Reading a nanobody interface through side-chain swaps

The target is a phage gp6-like head-tail connector protein from Hyphomicrobiales, possibly just one domain of it. The nanobody's site is a largely helical surface that mixes leucines and alanines with charged side chains, bordered by loops.

Target sequence: MALSLDDLKAHANITGDADDAVLARLLAAATKHVERVLGFPLDDTDELPEGAPADLEQAVYLLAAHWFENRETALVGLTTQPLPFGVADILAEHRRYTFG

Starting nanobody: QVQLQESGGGLVQAGGSLRLSCAASGSISDDDVMTWYRQAPGKQREWVATMDSSDRSYYASSVEGRFTLSRDNAKNTVYLQMNSLKPEDTAVYYCNLGNLIIDYWGQGTQVTVSS

The two are predicted to dock like this:
Amino acid sequence: MALSLDDLKAHANITGDADDAVLARLLAAATKHVERVLGFPLDDTDELPEGAPADLEQAVYLLAAHWFENRETALVGLTTQPLPFGVADILAEHRRYTFG
Amino acid sequence: QVQLQESGGGLVQAGGSLRLSCAASGSISDDDVMTWYRQAPGKQREWVATMDSSDRSYYASSVEGRFTLSRDNAKNTVYLQMNSLKPEDTAVYYCNLGNLIIDYWGQGTQVTVSS
Repeated sequence: MALSLDDLKAHANITGDADDAVLARLLAAATKHVERVLGFPLDDTDELPEGAPADLEQAVYLLAAHWFENRETALVGLTTQPLPFGVADILAEHRRYTFG
Repeated sequence: QVQLQESGGGLVQAGGSLRLSCAASGSISDDDVMTWYRQAPGKQREWVATMDSSDRSYYASSVEGRFTLSRDNAKNTVYLQMNSLKPEDTAVYYCNLGNLIIDYWGQGTQVTVSS
């Protein structure tokens, strides 16, 4: 199942459209961050032949919602912030090591 | 030091289609996303659609199912295919390239949908 803005908004209890642009950017950023930690894209059919499992999708939503809650005070440096509680455990179960 | 060039706007009758283009030059990072906004006369600027560097796309509810983003990576160009156009889609459409910290704007292209 593909990640969606509507599902992020439901996860974060956001109603209305006022923040849609920033939420779309946060969803994109959270997706890329999760993929960097995993070492492969969420749409990689070799690593994920049945598609992204629900816990990986949840990890993206948790991360994006976390950044949304903190956006007014700490948007700069989002890529250096620690993962919120629970996200690291989800990602550890799916992780591939990447050396750059 | 990114430059954006929109094109493809014009006058079209309701129910018609247009394809907008946003060509980007300069360095584009893996975290940059391409976003279309629109602004109708007398209204605030409205988010339309966003495409990330991996071609994942997100749409405002008012356009979902009618508008489609695509990209030509060789040309660094994102396209907005606009089908089933309605008079309420009339606006200046702006493309934006950026991340959560810094972004760049094009000058806009006028889309007018007559009934």

Every structure and binding outcome here comes from computation, not from measurement. Each step alters the reference, the best design so far, and is compared with it. Swaps are always in the nanobody, and numbering runs sequentially along each chain, without an antibody scheme.

1. In CDR3, Gly98 grazes target Arg25, Asn99 hydrogen-bonds to it through the backbone, and Asp103 forms a salt bridge with it. Is the predicted effect of Gly98Tyr + Asn99Gln + Asp103Trp on affinity positive, negative, or null? Strongly negative, with no reliable placement on the target. Losing the charge pair may matter, but the three swaps cannot be separated.

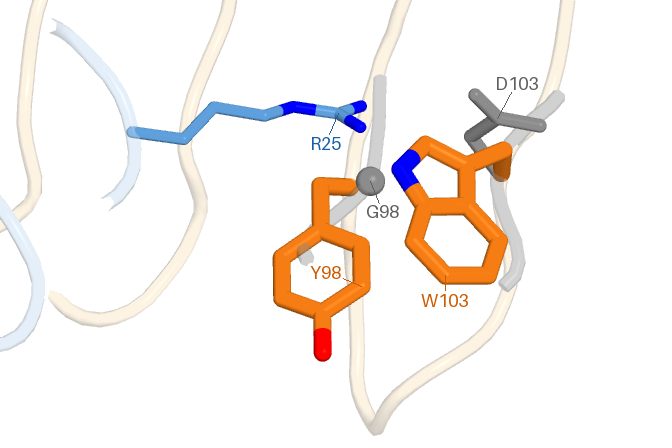
Asp103Trp and Gly98Tyr, laid onto the earlier pose near target Arg25, with old side chains gray, new ones orange and target residues blue. Each close-up shows one of several predicted models, with close polar atoms joined by dashes; some don't hold up in repeat predictions, and the text doesn't count them.

2. In CDR2, Ser53 brushes target Lys32, while Ser57 has no steady contact. Ser53Gln + Ser57Thr: keep or toss, binding-wise? Keep; predicted binding improves, and this becomes the reference. Neither position gains a contact, though the nanobody's Leu100 now meets target Leu75. The effect may be indirect.

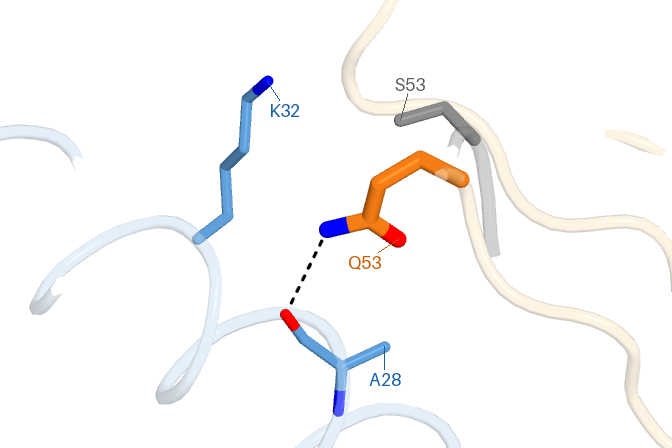
Ser53Gln beside target Ala28 and Lys32.

3. Asp31 in CDR1 forms a salt bridge with target Arg36. Is Asp31Asn harmful or helpful to the modelled complex? Harmful. Asn31 only skims target Lys32. The amide has a similar shape but no charge, suggesting that an acid suits this positive patch better.

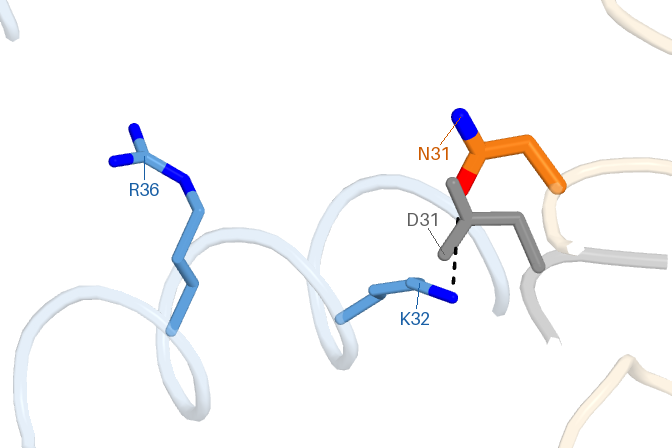
Asp31Asn with target Lys32 and Arg36.

4. Ser54 in CDR2 lightly touches target Asp43 in this reference. Is Ser54Pro expected to raise affinity, lower it, or leave it alone? Lower it sharply, and the model cannot settle on a pose. Proline removes a hydroxyl and a backbone hydrogen-bond donor and restricts the backbone, which may distort the loop.

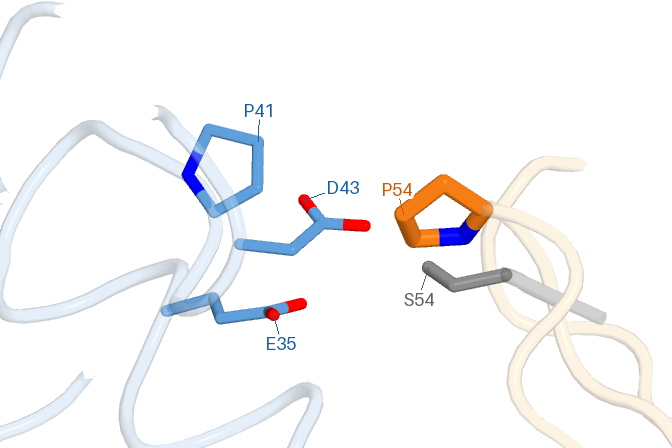
Ser54Pro near target Glu35, Pro41 and Asp43.

5. Tyr58 in CDR2 rests against target Leu27. Should we keep or toss Tyr58Phe? Toss; predicted binding worsens. Phe58 retains that contact and adds target Leu3, while the nanobody's Leu100 trades target Leu75 for Trp67. These contacts do not explain the decline.

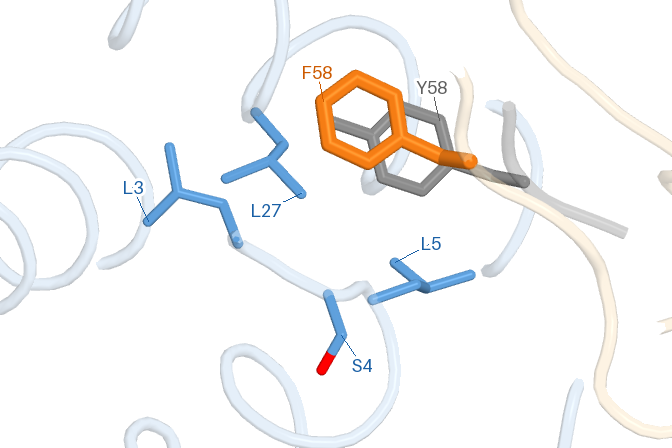
Tyr58Phe among target Leu3, Leu5 and Leu27.

6. Gly98 in CDR3 has no side chain and only grazes target Arg25. Does Gly98Trp harm or help the modelled complex? It helps, giving a new reference. Trp98 lies against target Arg25 and Leu78, and the nanobody's Val33 and Thr50 gain packing. Meanwhile its Asn99 loses the backbone hydrogen bond, and its Leu100 leaves target Arg25 and Leu26. A broad indole covering the arginine plausibly outweighs those losses.

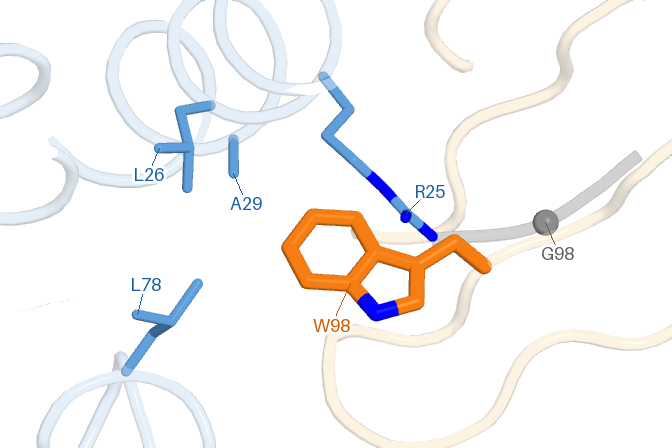
Gly98Trp with target Arg25, Leu26, Ala29 and Leu78.

7. Ser54 now hydrogen-bonds to target Lys32, Tyr58 contacts target Leu27, and Leu100 in CDR3 meets target Leu78. Is the computed effect of Ser54Thr + Tyr58Pro + Leu100Val positive, negative, or null? Very negative, leaving no dependable pose. Two packing side chains shrink and a proline enters CDR2, so several causes are possible.

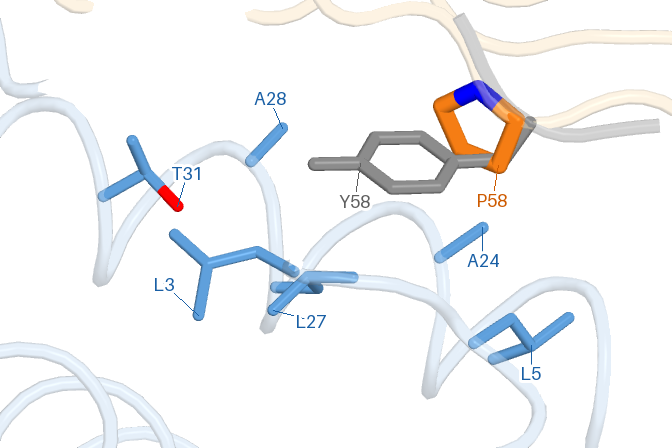
Tyr58Pro near target Ala24, Leu27 and Ala28.

8. Tyr58Pro + Leu100Val alters the same contacts with target Leu27 and Leu78 but leaves Ser54 alone. Keep or toss? Toss; predicted binding is far worse, again without a credible pose. The pair therefore does damage without Ser54Thr. Proline may disrupt the strand beside CDR2, though valine's share is unknown.

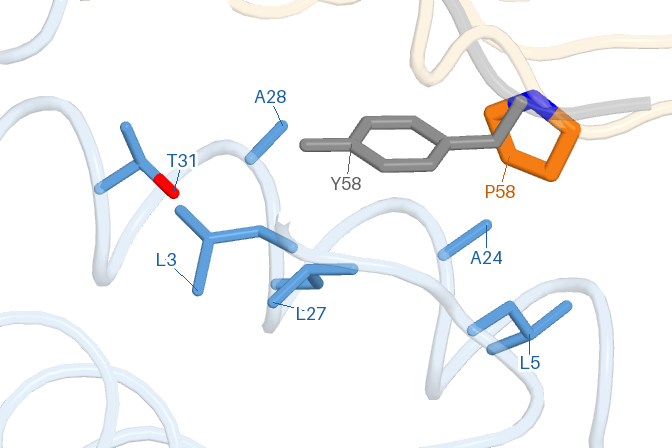
Tyr58Pro with target Leu5, Leu27 and Thr31.

9. Trp98 covers target Arg25 and Leu78. Is Trp98Ser harmful or helpful to the predicted complex? Very harmful, with no convincing placement. Serine cannot supply the indole's surface. Yet glycine supported a pose here, so lost bulk is probably only part of the reason.

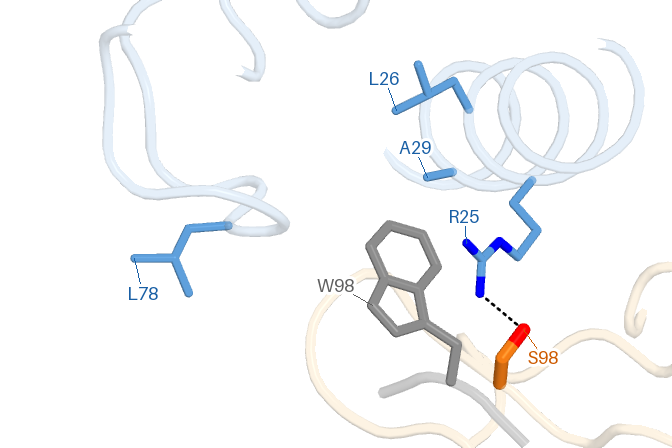
Trp98Ser near target Arg25 and Leu78.

10. Val33 in CDR1 sits against target Arg25 and Ala28, Ser54 hydrogen-bonds to target Lys32, and Asp103 pairs with target Arg25. Does Val33Ser + Ser54Ile + Asp103Tyr move predicted affinity up, down, or nowhere? Far down, and the pose becomes uncertain. Nonpolar packing, a hydrogen bond and a salt bridge are all disturbed together, so no single swap takes the blame.

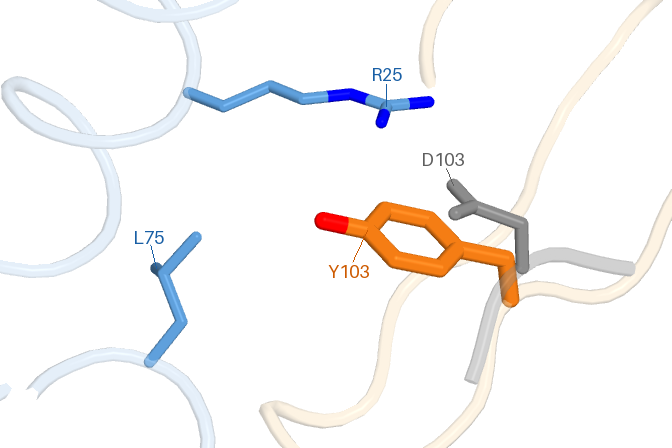
Asp103Tyr with target Arg25 and Leu75.

11. Arg56 in CDR2 lies along target Thr31 and forms a salt bridge with target Glu35. Arg56Lys: keep or toss? Toss; computed binding falls steeply, and no trustworthy pose emerges. Positive charge alone seems insufficient, perhaps because arginine reaches farther and offers a flat group with more hydrogen-bond donors.

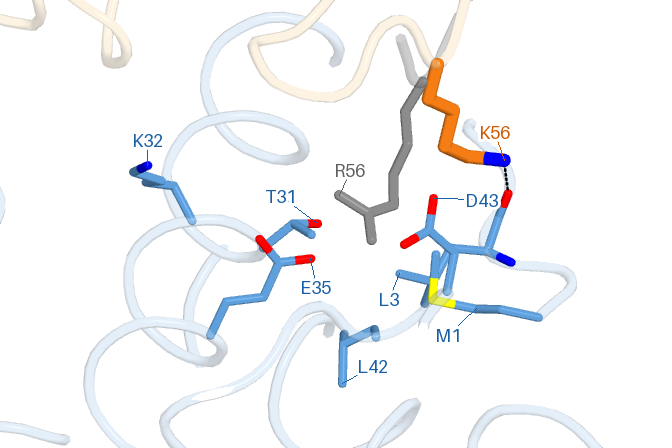
Arg56Lys near target Thr31, Glu35 and Asp43.

12. In CDR2, Thr50 contacts target Ala24 and Asp52 skims target Ala28 and Lys32, while Trp98 in CDR3 covers target Arg25 and Leu78. Is Thr50Met + Asp52Ser + Trp98Tyr harmful or helpful in the model? Severely harmful, with no firm placement. Methionine might crowd the helix or tyrosine cover too little, but neither is tested alone.

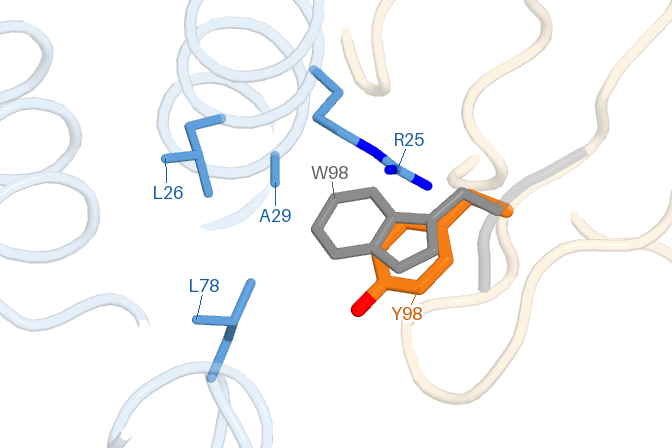
Trp98Tyr, laid onto the earlier pose near target Arg25 and Leu78.

13. Ser29 in CDR1 and Asn99 in CDR3 lack steady contacts, while Asp31 pairs with target Arg36. Is the predicted effect of Ser29Lys + Asp31Glu + Asn99Asp positive, negative, or null? Positive, and all three join the reference. Lys29 and Asp99 make no lasting contact, and Glu31 stays acidic but merely brushes target Arg36. The nanobody's Asp30 gains packing against target Lys32, although its Arg56 now lies near that like charge. The contacts offer no clear explanation.

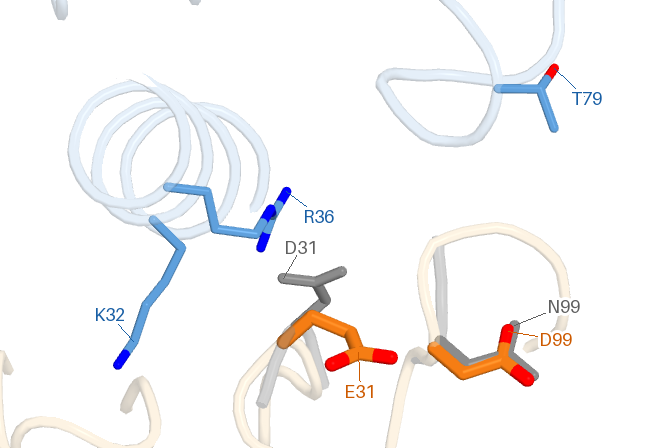
Asp31Glu and Asn99Asp with target Lys32, Arg36 and Thr79.

14. Gln53 lightly touches target Lys32. Is Gln53Glu one to keep or toss? Toss; predicted binding is much worse. Glu53 still only grazes the lysine, and the nanobody's Asp30 loses its salt bridge to it, although the like-charge approach by Arg56 also disappears. Another acid in this already acidic part of the nanobody may upset the existing pairing.

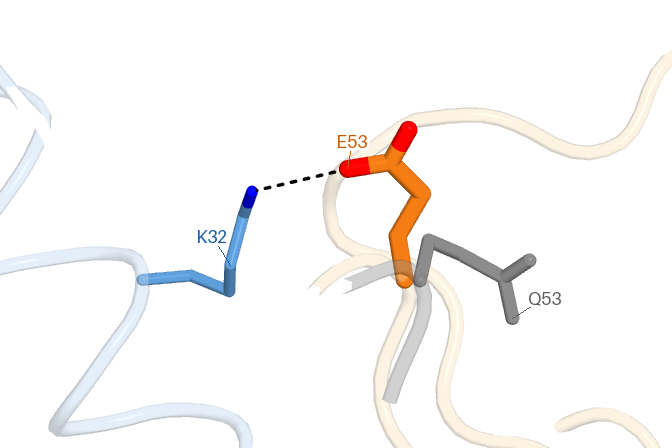
Gln53Glu beside target Lys32.

15. Arg56 contacts target Thr31 and Glu35 and lies near target Lys32, Tyr58 meets target Leu27, and Leu100 skims target Ala29 and Leu78. Does Arg56Lys + Tyr58Trp + Leu100Ile harm or help the computed complex? It harms it greatly. Yet Lys56 retains target Thr31 and Glu35, Trp58 adds target Ala28, and Ile100 presses against target Leu78. The contacts do not account for this, but the poor showing of Arg56Lys alone makes it a suspect.

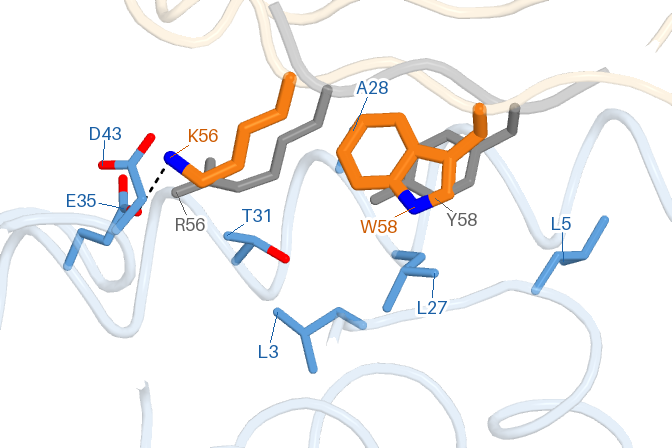
Tyr58Trp and Arg56Lys with target Leu27, Ala28, Thr31 and Glu35.

16. Asp30 in CDR1 lies against target Lys32 and forms a salt bridge with it. Is the expected effect of Asp30Glu on affinity positive, negative, or null? Essentially null, so the reference stands. Glu30 preserves both interactions, while the nanobody's Arg56 gains a bridge to target Asp43 and its Leu100 meets target Ala29. The flexible lysine can apparently accommodate either acid.

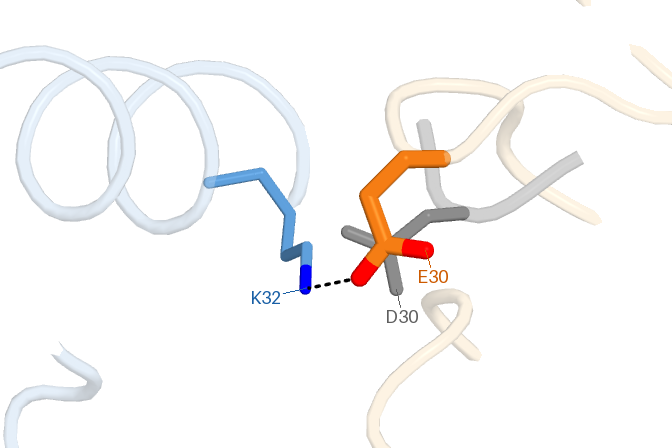
Asp30Glu beside target Lys32.

17. Tyr58 still rests on target Leu27. Tyr58Leu: keep or toss, binding-wise? Either; predicted binding is about the same, and the reference keeps tyrosine. Leu58 meets target Ala24 instead, and the nanobody's Arg56 loses its packing against target Thr31. Neither ring nor hydroxyl seems essential, which leaves the earlier phenylalanine result unexplained.

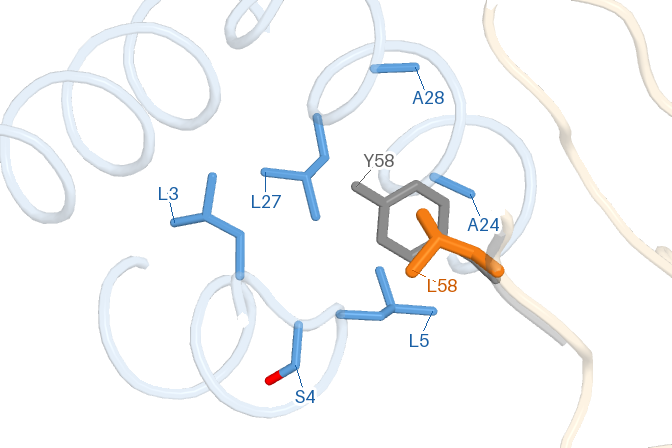
Tyr58Leu near target Ala24, Leu27 and Ala28.

18. Asp30 pairs with target Lys32, and Asp52 brushes target Ala28 and Lys32. Is Asp30Gly + Asp52Glu harmful or helpful to the modelled complex? Very harmful, and no reliable pose remains. Glycine gives up the salt bridge, while the longer glutamate may crowd the helix; either could be responsible.

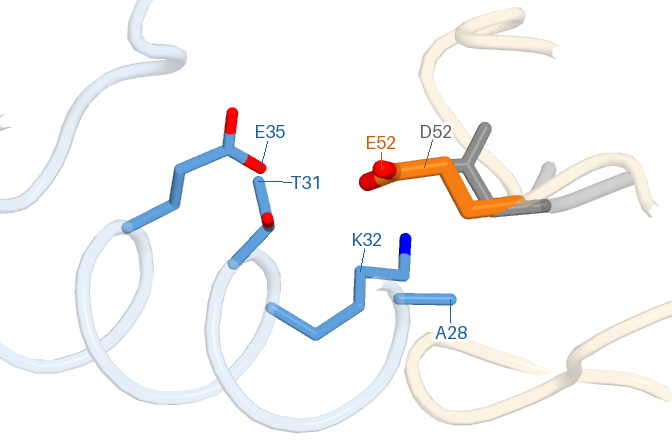
Asp52Glu with target Ala28, Thr31, Lys32 and Glu35.

19. In CDR3, Trp98 lies against target Arg25, and Ile101 skims target Leu75. Is the predicted effect of Trp98Gly + Ile101Gly positive, negative, or null? Strongly negative. The glycines only graze target Arg25 and Val76, respectively. The nanobody's Asp30 loses target Lys32 and its Val33 leaves target Arg25. New contacts from its Arg56, Asp99 and Leu100 evidently do not compensate. This fits the earlier benefit of tryptophan, though Ile101Gly may contribute.

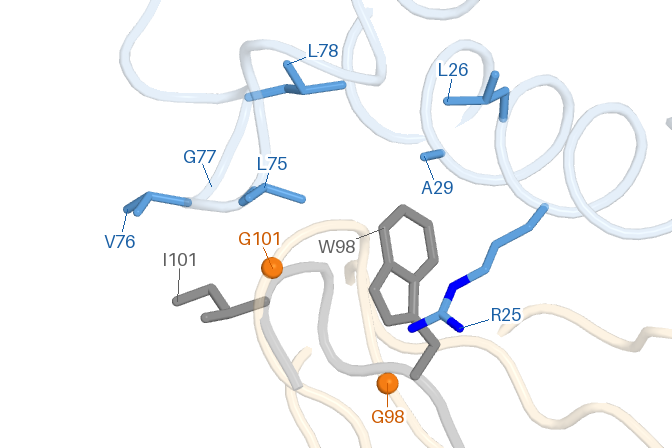
Trp98Gly and Ile101Gly near target Arg25, Leu75, Val76 and Leu78.

The best design overall comes from step 13 and carries Ser29Lys + Asp31Glu + Ser53Gln + Ser57Thr + Gly98Trp + Asn99Asp. It is predicted to bind far better than the start, with moderate confidence in its interface.

Final nanobody: QVQLQESGGGLVQAGGSLRLSCAASGSIKDEDVMTWYRQAPGKQREWVATMDQSDRTYYASSVEGRFTLSRDNAKNTVYLQMNSLKPEDTAVYYCNLWDLIIDYWGQGTQVTVSS

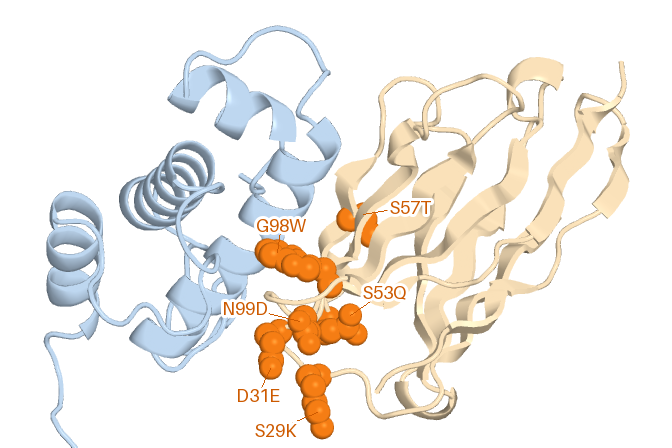
The final complex, with the target pale blue, the nanobody pale orange and side chains that differ from the start as orange spheres.

What does this target want from a binder? The predictions favor surrounding target Arg25 with a tryptophan at nanobody position 98, supported by Val33 and the Asp103 salt bridge, although those two were changed only in combinations. Along the same helix, they favor arginine at nanobody position 56 for target Thr31 and Glu35. Target Lys32 takes either acid at position 30 and a hydrogen bond from the nanobody's Ser54, while position 31 appears to prefer staying acidic.

The nonpolar patch suits tyrosine or leucine at nanobody position 58. Beside it, the nanobody's Thr50 meets target Ala24, and its framework Tyr37 and Trp47, never varied, together cover target Leu5, Asp20, Ala21 and Ala24.

In the nanobody, the predictions disfavor Asn31, Glu53, Pro54, Lys56, Phe58 and Ser98, as well as Pro58 combined with Val100. They also caution against assuming that a conservative swap is harmless or that an added contact is an improvement.